# Editing a minibinder against melon BUB3.3

The target was mitotic checkpoint protein BUB3.3 isoform X2 from Cucumis melo.

Target sequence: MDSNRVLLDFQIPIQDAVSTLQFAPLSNNLLVSSWDSILRLYDVDNCTLRLELTSEAALLDCCFQNESLALSAASDGCIRRKTFDQDMNCNHGYVRLLESTTIV

Starting binder: MSRPVVYVAERDRRTGRQTRDRYLDDGGRERPLSAAALRLFARLPDVTFRIEVSPDRRIASAVYVAD

This is the structural model for those sequences.
Amino acid sequence: MDSNRVLLDFQIPIQDAVSTLQFAPLSNNLLVSSWDSILRLYDVDNCTLRLELTSEAALLDCCFQNESLALSAASDGCIRRKTFDQDMNCNHGYVRLLESTTIV
Amino acid sequence: MSRPVVYVAERDRRTGRQTRDRYLDDGGRERPLSAAALRLFARLPDVTFRIEVSPDRRIASAVYVAD
Repeated sequence: MDSNRVLLDFQIPIQDAVSTLQFAPLSNNLLVSSWDSILRLYDVDNCTLRLELTSEAALLDCCFQNESLALSAASDGCIRRKTFDQDMNCNHGYVRLLESTTIV
Repeated sequence: MSRPVVYVAERDRRTGRQTRDRYLDDGGRERPLSAAALRLFARLPDVTFRIEVSPDRRIASAVYVAD
């Protein structure tokens, strides 16, 4: 145990619950979905928020498919894809609306 | 400590399980949090929201903290 806990202090008024937290499969990135409709990606080792993506509906779940691809499920019934480029820059993530496709 | 810590969600990377809606009481015991109580916490105007990650990067928690 070290005393240098990784704490991310948000000054954002979040009025809806966090639905899912998911670690990336290989790295220490953390994906967070929330009913406030924002998908967030944290770099835990650097204590930074890398990406905030506002969706059009409350986010009910999220996951990584690989280190470069995340999915989010929203209350509007859509599954959306977000890809990160190889530099992990916050370019416009690719949100691809998959028609009523459920991630199983 | 004199105030409970409310966990909204907690992911255990080792097991792959996520738990929700619990709090630690004054004695450090985990207790379930009802949906009604959670909605009351969510309405408080000055609650800060934190993401906590354990030093070994195995546990991530979303926490409303009253302190």

All structures and binding effects here are computed predictions, not experimental findings.

## Round 1: R13Q/R20L/F49Y

R13Q/R20L/F49Y greatly reduced predicted target engagement relative to the starting design, which remained the reference. Binder R13 had packed against target F23 and hydrogen-bonded to A24, S27 and N28, while binder R20 had bonded to the target's S19 backbone. Neither replacement kept a steady contact. Binder Y49 gained a backbone hydrogen bond with target I14, but the pose shifted, plausibly because the arginine anchors were gone.

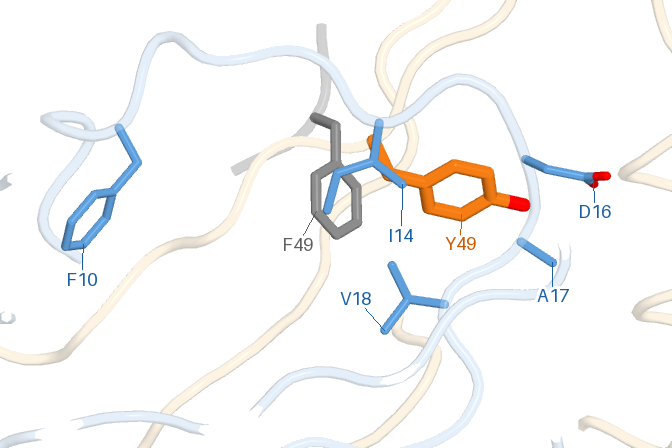
F49Y, with the old side chain gray, the new one orange, and target F10, I14, D16, A17 and V18 blue. Dashes in these pictures mark polar contacts in a single prediction; the text goes by what most predictions agree on, which may be fewer bonds.

## Round 2: T48R/V53F

When T48R/V53F was applied, predicted binding stayed about the same, and the reference was kept. Binder R48 reached target P13. In strand 4, binder F53 retained backbone pairing with target V6 and packing against V44, but traded F23 for L30 and C47. Losses nearby, including binder E52's salt bridge to target R5, may have offset the gains.

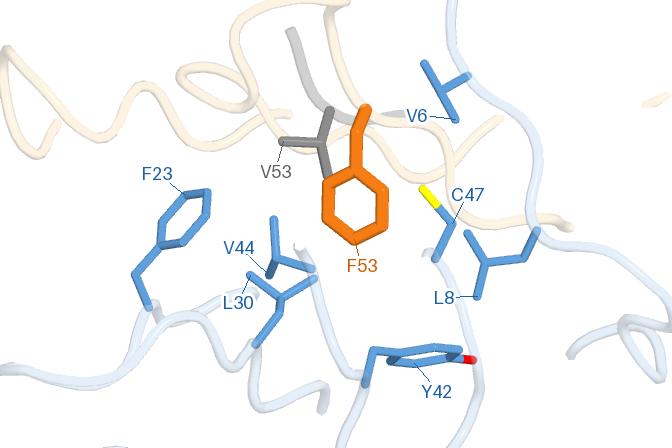
V53F among target V6, F23, L30, V44 and C47.

## Round 3: R20H/R58E

R20H/R58E was predicted to be highly unfavorable, and no reliable pose emerged. Histidine may have been too short to reproduce binder R20's hydrogen bond to target S19. Binder R58 had only grazed target F23, but its charge reversal could also have contributed.

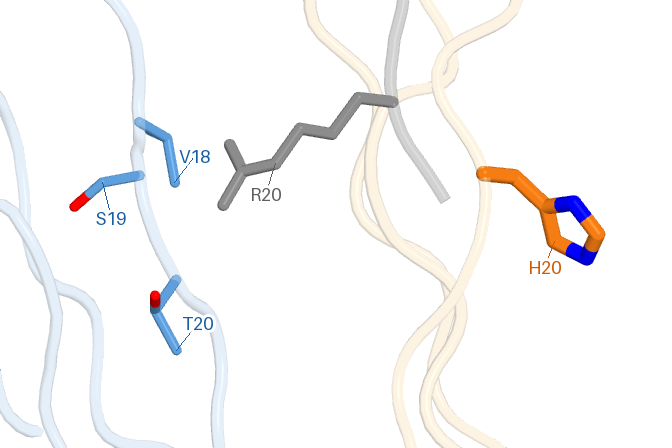
R20H overlaid on the reference pose, near target V18, S19 and T20.

## Round 4: R11N/R20F/S61V

The R11N/R20F/S61V variant's modelled binding was weaker than the reference's. In strand 1, binder N11 kept the hydrogen bond to target L21 but lost arginine's packing against F23. Binder F20, with no side-chain donor, lost target S19, while binder position 61 stayed marginal. Either lost contact could explain the decline.

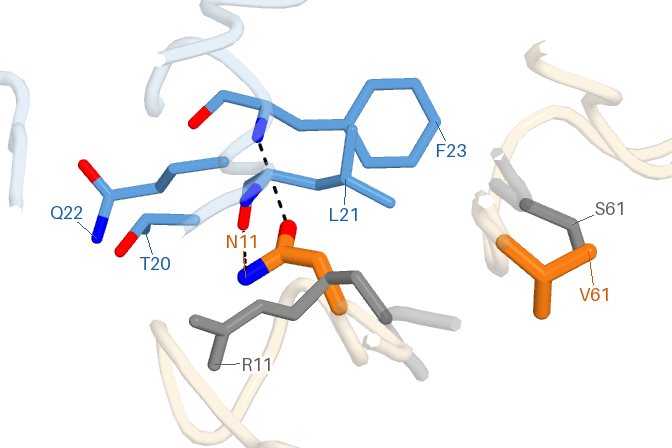
R11N and S61V beside target T20, L21, Q22 and F23.

## Round 5: T48N/I59Q

Set against the reference, T48N/I59Q was a far weaker predicted binder and could not be placed with confidence. Binder T48 had made no steady contact, and I59 had only brushed target F23, so the contacts did not explain the loss.

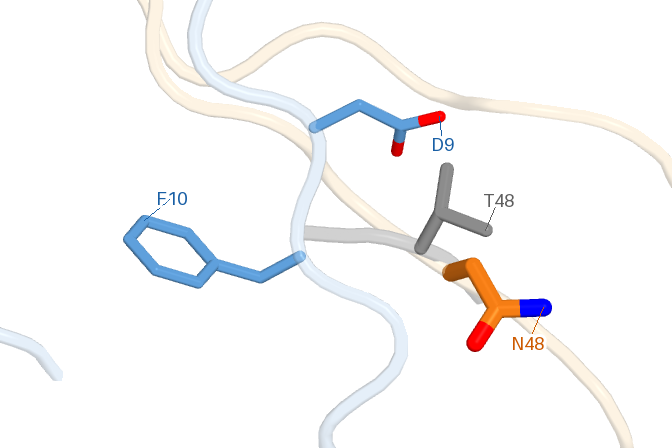
T48N overlaid on the reference pose, near target D9 and F10.

## Round 6: L33A

Predicted binding after L33A was stronger, and this variant became the reference. Neither residue at this binder loop position made steady contact with the target. Binder A42, in the helix, newly packed against target D16, suggesting an indirect effect.

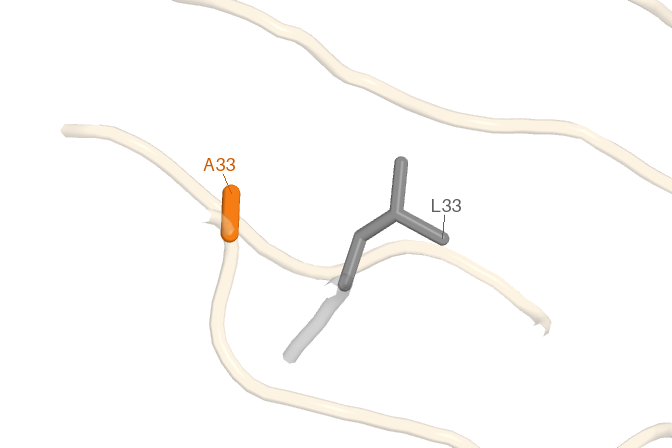
L33A, with no target residue close enough to be drawn.

## Round 7: R13F

R13F reduced predicted engagement relative to the reference. The binder loop lost its packing against target F23 and its hydrogen bonds to N28 and the A24 and S27 backbones. Binder Q18 also lost its bonds. This isolated edit suggested that the target loop needed a flexible hydrogen-bond donor, a role phenylalanine could not fill.

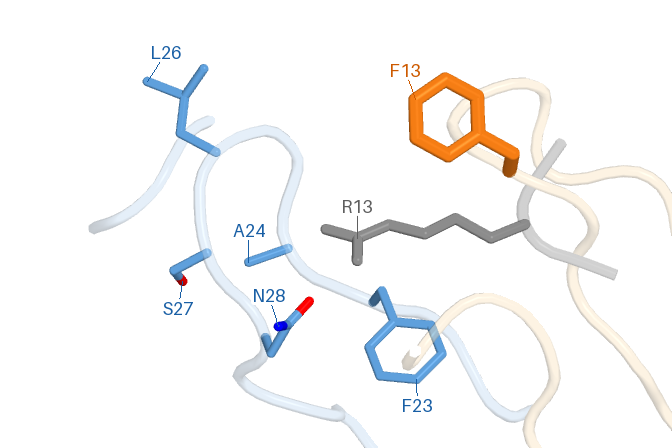
R13F beside target F23, A24, S27 and N28.

## Round 8: Y7R/Q18D

With Y7R/Q18D applied, binding was expected to weaken. Binder Q18, in strand 2, had hydrogen-bonded to the backbones of target S19 and L21; aspartate, shorter and lacking a donor, did not. Binder R7 also brought positive charge near target R5, so either edit could have hurt.

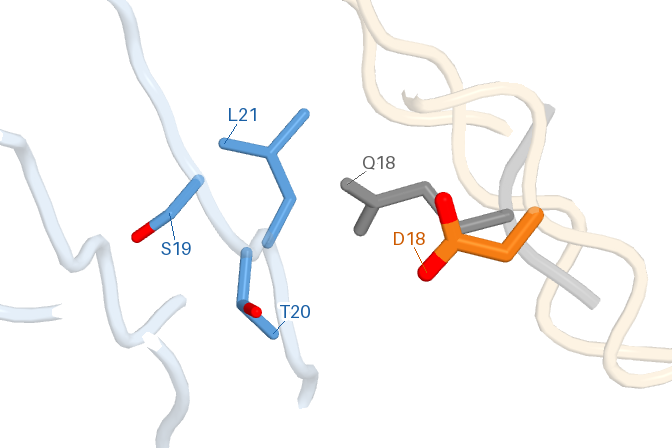
Q18D beside target S19, T20 and L21.

## Round 9: Q18K/A42L/S54A

Q18K/A42L/S54A was computed to be strongly unfavorable, leaving the pose uncertain. It removed binder Q18's hydrogen-bonding amide, and leucine may have crowded the spot where binder A42 had met target D16. Binder S54 had scarcely reached target R5. The effects could not be separated.

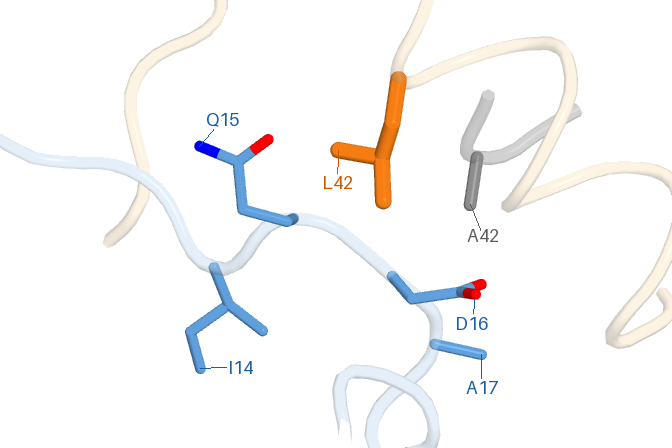
A42L near target I14, Q15, D16 and A17.

## Round 10: R43N/V53W/R58V

For R43N/V53W/R58V, modelled binding was far weaker than the reference's, with no dependable pose. Asparagine could not reproduce binder R43's salt bridge to target D16. Although phenylalanine had been accommodated at binder position 53, tryptophan may have been too large for the space by target F23 and V44.

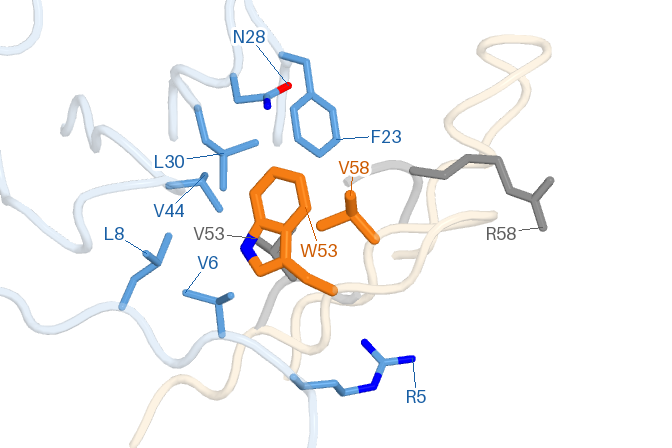
V53W and R58V overlaid on the reference pose, near target V6, F23, N28 and V44.

## Round 11: R11E/R13K/E52L

Compared with the reference, R11E/R13K/E52L was a weaker predicted binder. Binder K13 preserved much of arginine's role but missed target A24. Binder E11 moved from target L21 to Q22 and F23, and binder L52 exchanged target R5 for D9. Binder I51 also lost backbone pairing with target L8, so several disruptions may have added up.

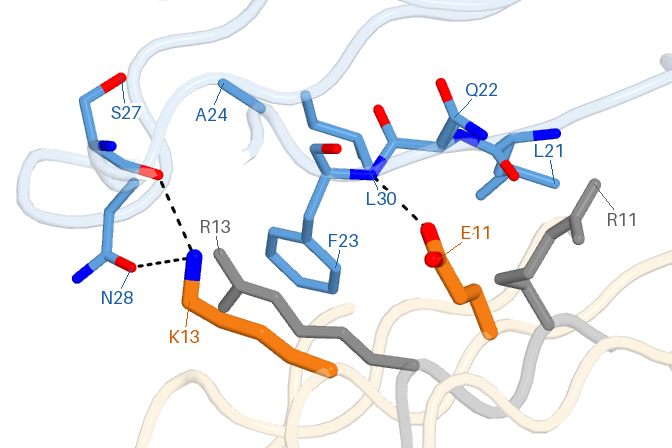
R13K and R11E beside target L21, Q22, F23, A24, S27 and N28.

## Round 12: Q18K/R50E

Computed binding after Q18K/R50E was weaker. Binder E50 still lay against target L7, whereas binder K18 lost glutamine's bonds to target S19 and L21. This pointed toward position 18, where neither charged replacement had reproduced the amide's contacts, although neither was tested alone.

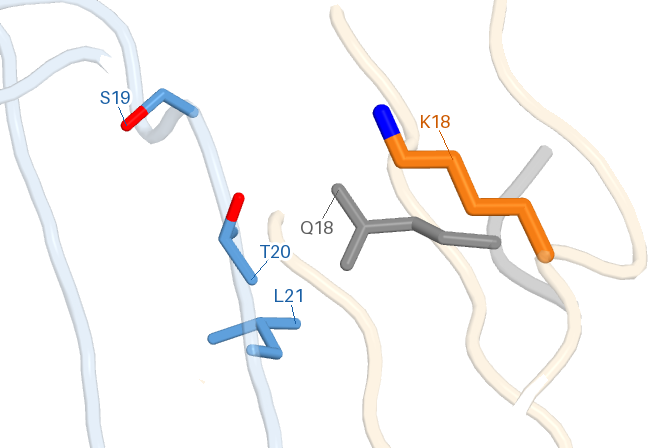
Q18K beside target S19, T20 and L21.

## Round 13: V53S/R58M/I59Y

V53S/R58M/I59Y sharply reduced predicted engagement, and no trustworthy pose was found. Binder R58 and I59 had been peripheral, but V53 had rested against target F23 and V44. A small polar serine probably suited that hydrophobic patch poorly, though the other edits may have mattered too.

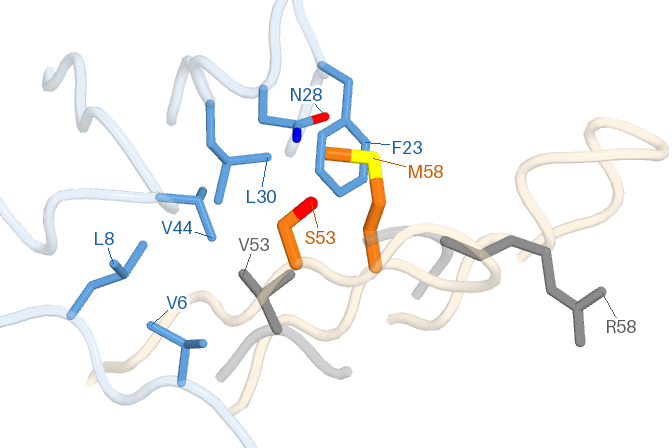
V53S and R58M overlaid on the reference pose, near target F23, N28, L30 and V44.

## Round 14: F49H/A60K

When F49H/A60K was applied, predicted binding weakened greatly and the binder's placement became unreliable. Binder F49 had contacted target I14, and binder A60, in strand 5, had fitted against target F23 and L30. Both edits brought polarity to hydrophobic surfaces, and a long, charged lysine was probably hard to bury.

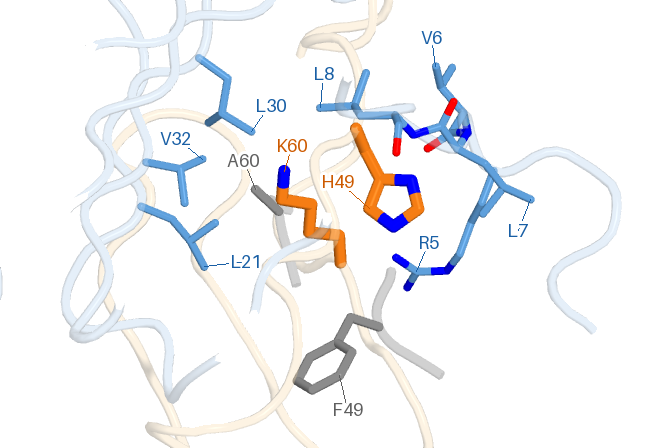
F49H and A60K overlaid on the reference pose, with target V6, L8, L21 and L30.

## Round 15: V5T/A9L

V5T/A9L was predicted to be highly favorable and was carried into the reference. In strand 1, binder A9 had hardly reached target L21, whereas leucine packed against both V18 and L21. Binder position 5 made no steady contact before or after. Better hydrophobic filling was the likelier explanation, though A9L was not isolated.

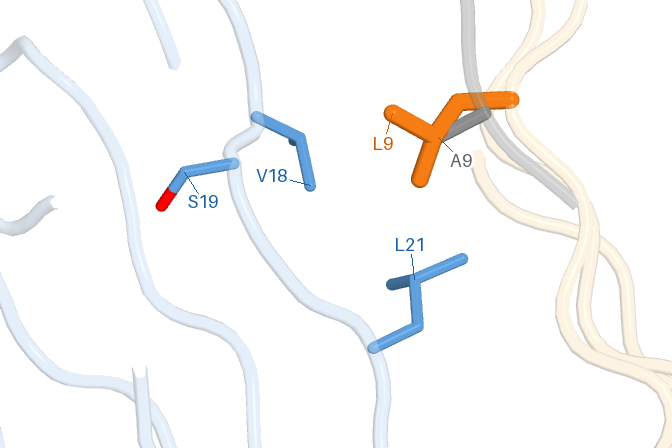
A9L beside target V18, S19 and L21.

## Round 16: F49P/R50M/I59L

The F49P/R50M/I59L variant's modelled binding was stronger than that of the reference, which it replaced. Binder P49 kept target I14 but released V18, binder M50 settled against target L7, and binder L59 remained peripheral. Binder T48 gained a hydrogen bond to the target's I14 backbone. Proline may have shaped this loop while methionine improved packing, but the credit could not be divided.

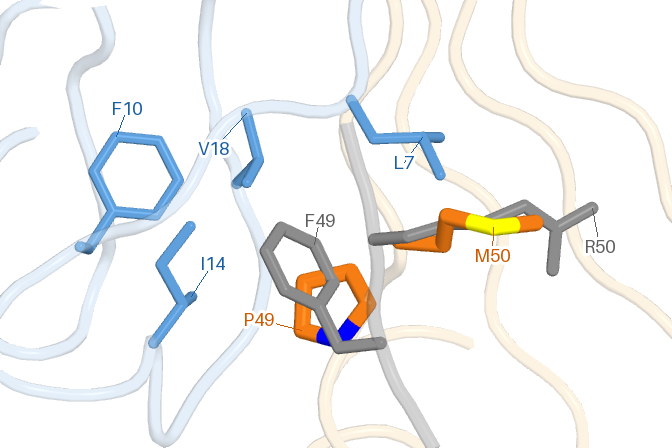
F49P and R50M near target L7, F10, I14 and V18.

## Round 17: M50K/E52K/A60K

Set against the reference, M50K/E52K/A60K was a much weaker predicted binder and was discarded. Binder K50 still touched target L7, but binder K52 lost the salt bridge to target R5. Binder K60 kept target F23 while losing L21 and L30, and the pose shifted. Charge reversal and crowding of the hydrophobic patch were both plausible causes.

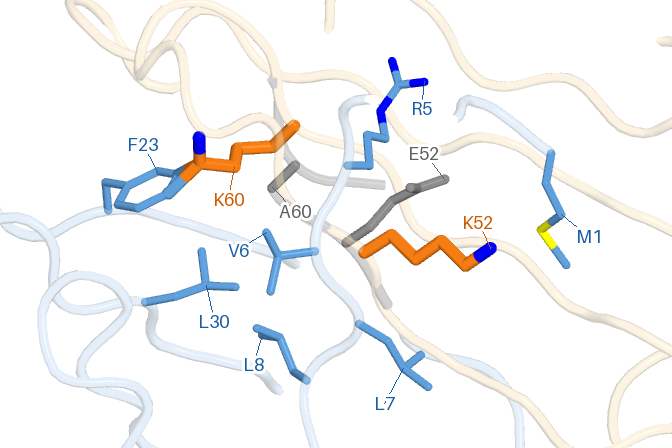
A60K and E52K near target R5, L7, F23 and L30.

## The final design and the target's preferences

The best design carried V5T/A9L/L33A/F49P/R50M/I59L. It had a confidently modelled interface and was predicted to bind far better than the start.

Final binder: MSRPTVYVLERDRRTGRQTRDRYLDDGGRERPASAAALRLFARLPDVTPMIEVSPDRRLASAVYVAD

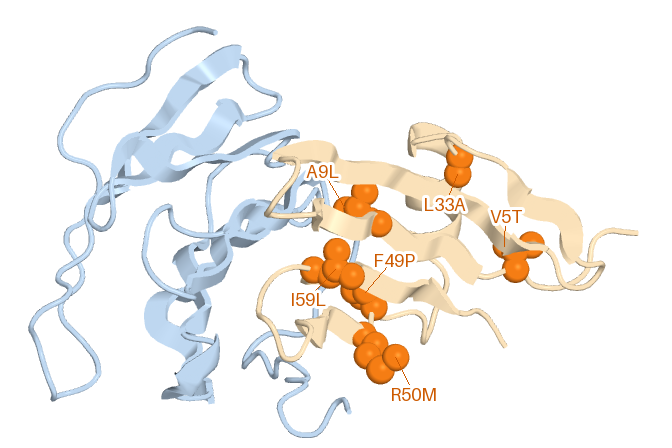
The final complex, with the target pale blue, the binder pale orange and the edited side chains as orange spheres.

The predictions favored nonpolar side chains against the target's hydrophobic face: binder L9 against target V18 and L21, binder V53 against target F23 and V44, and a small binder A60 against target L21, F23 and L30. Binder P49 and M50 covered target I14 and L7, while binder I51 and V53 paired with the backbones of target L8 and V6.

Around that core, they favored hydrogen-bond donors able to reach the target backbone, most clearly binder R13 and probably R11 and Q18. Complementary charges joined binder R39, E52 and R57 to target D16, R5 and D45, respectively. Away from the interface, alanine was preferred to leucine at binder position 33.

The predictions disfavored phenylalanine at binder position 13. On evidence from combined edits only, they also argued against replacing binder R20 or R58, placing a charge at 18, serine or tryptophan at 53, or lysine at 52 or 60.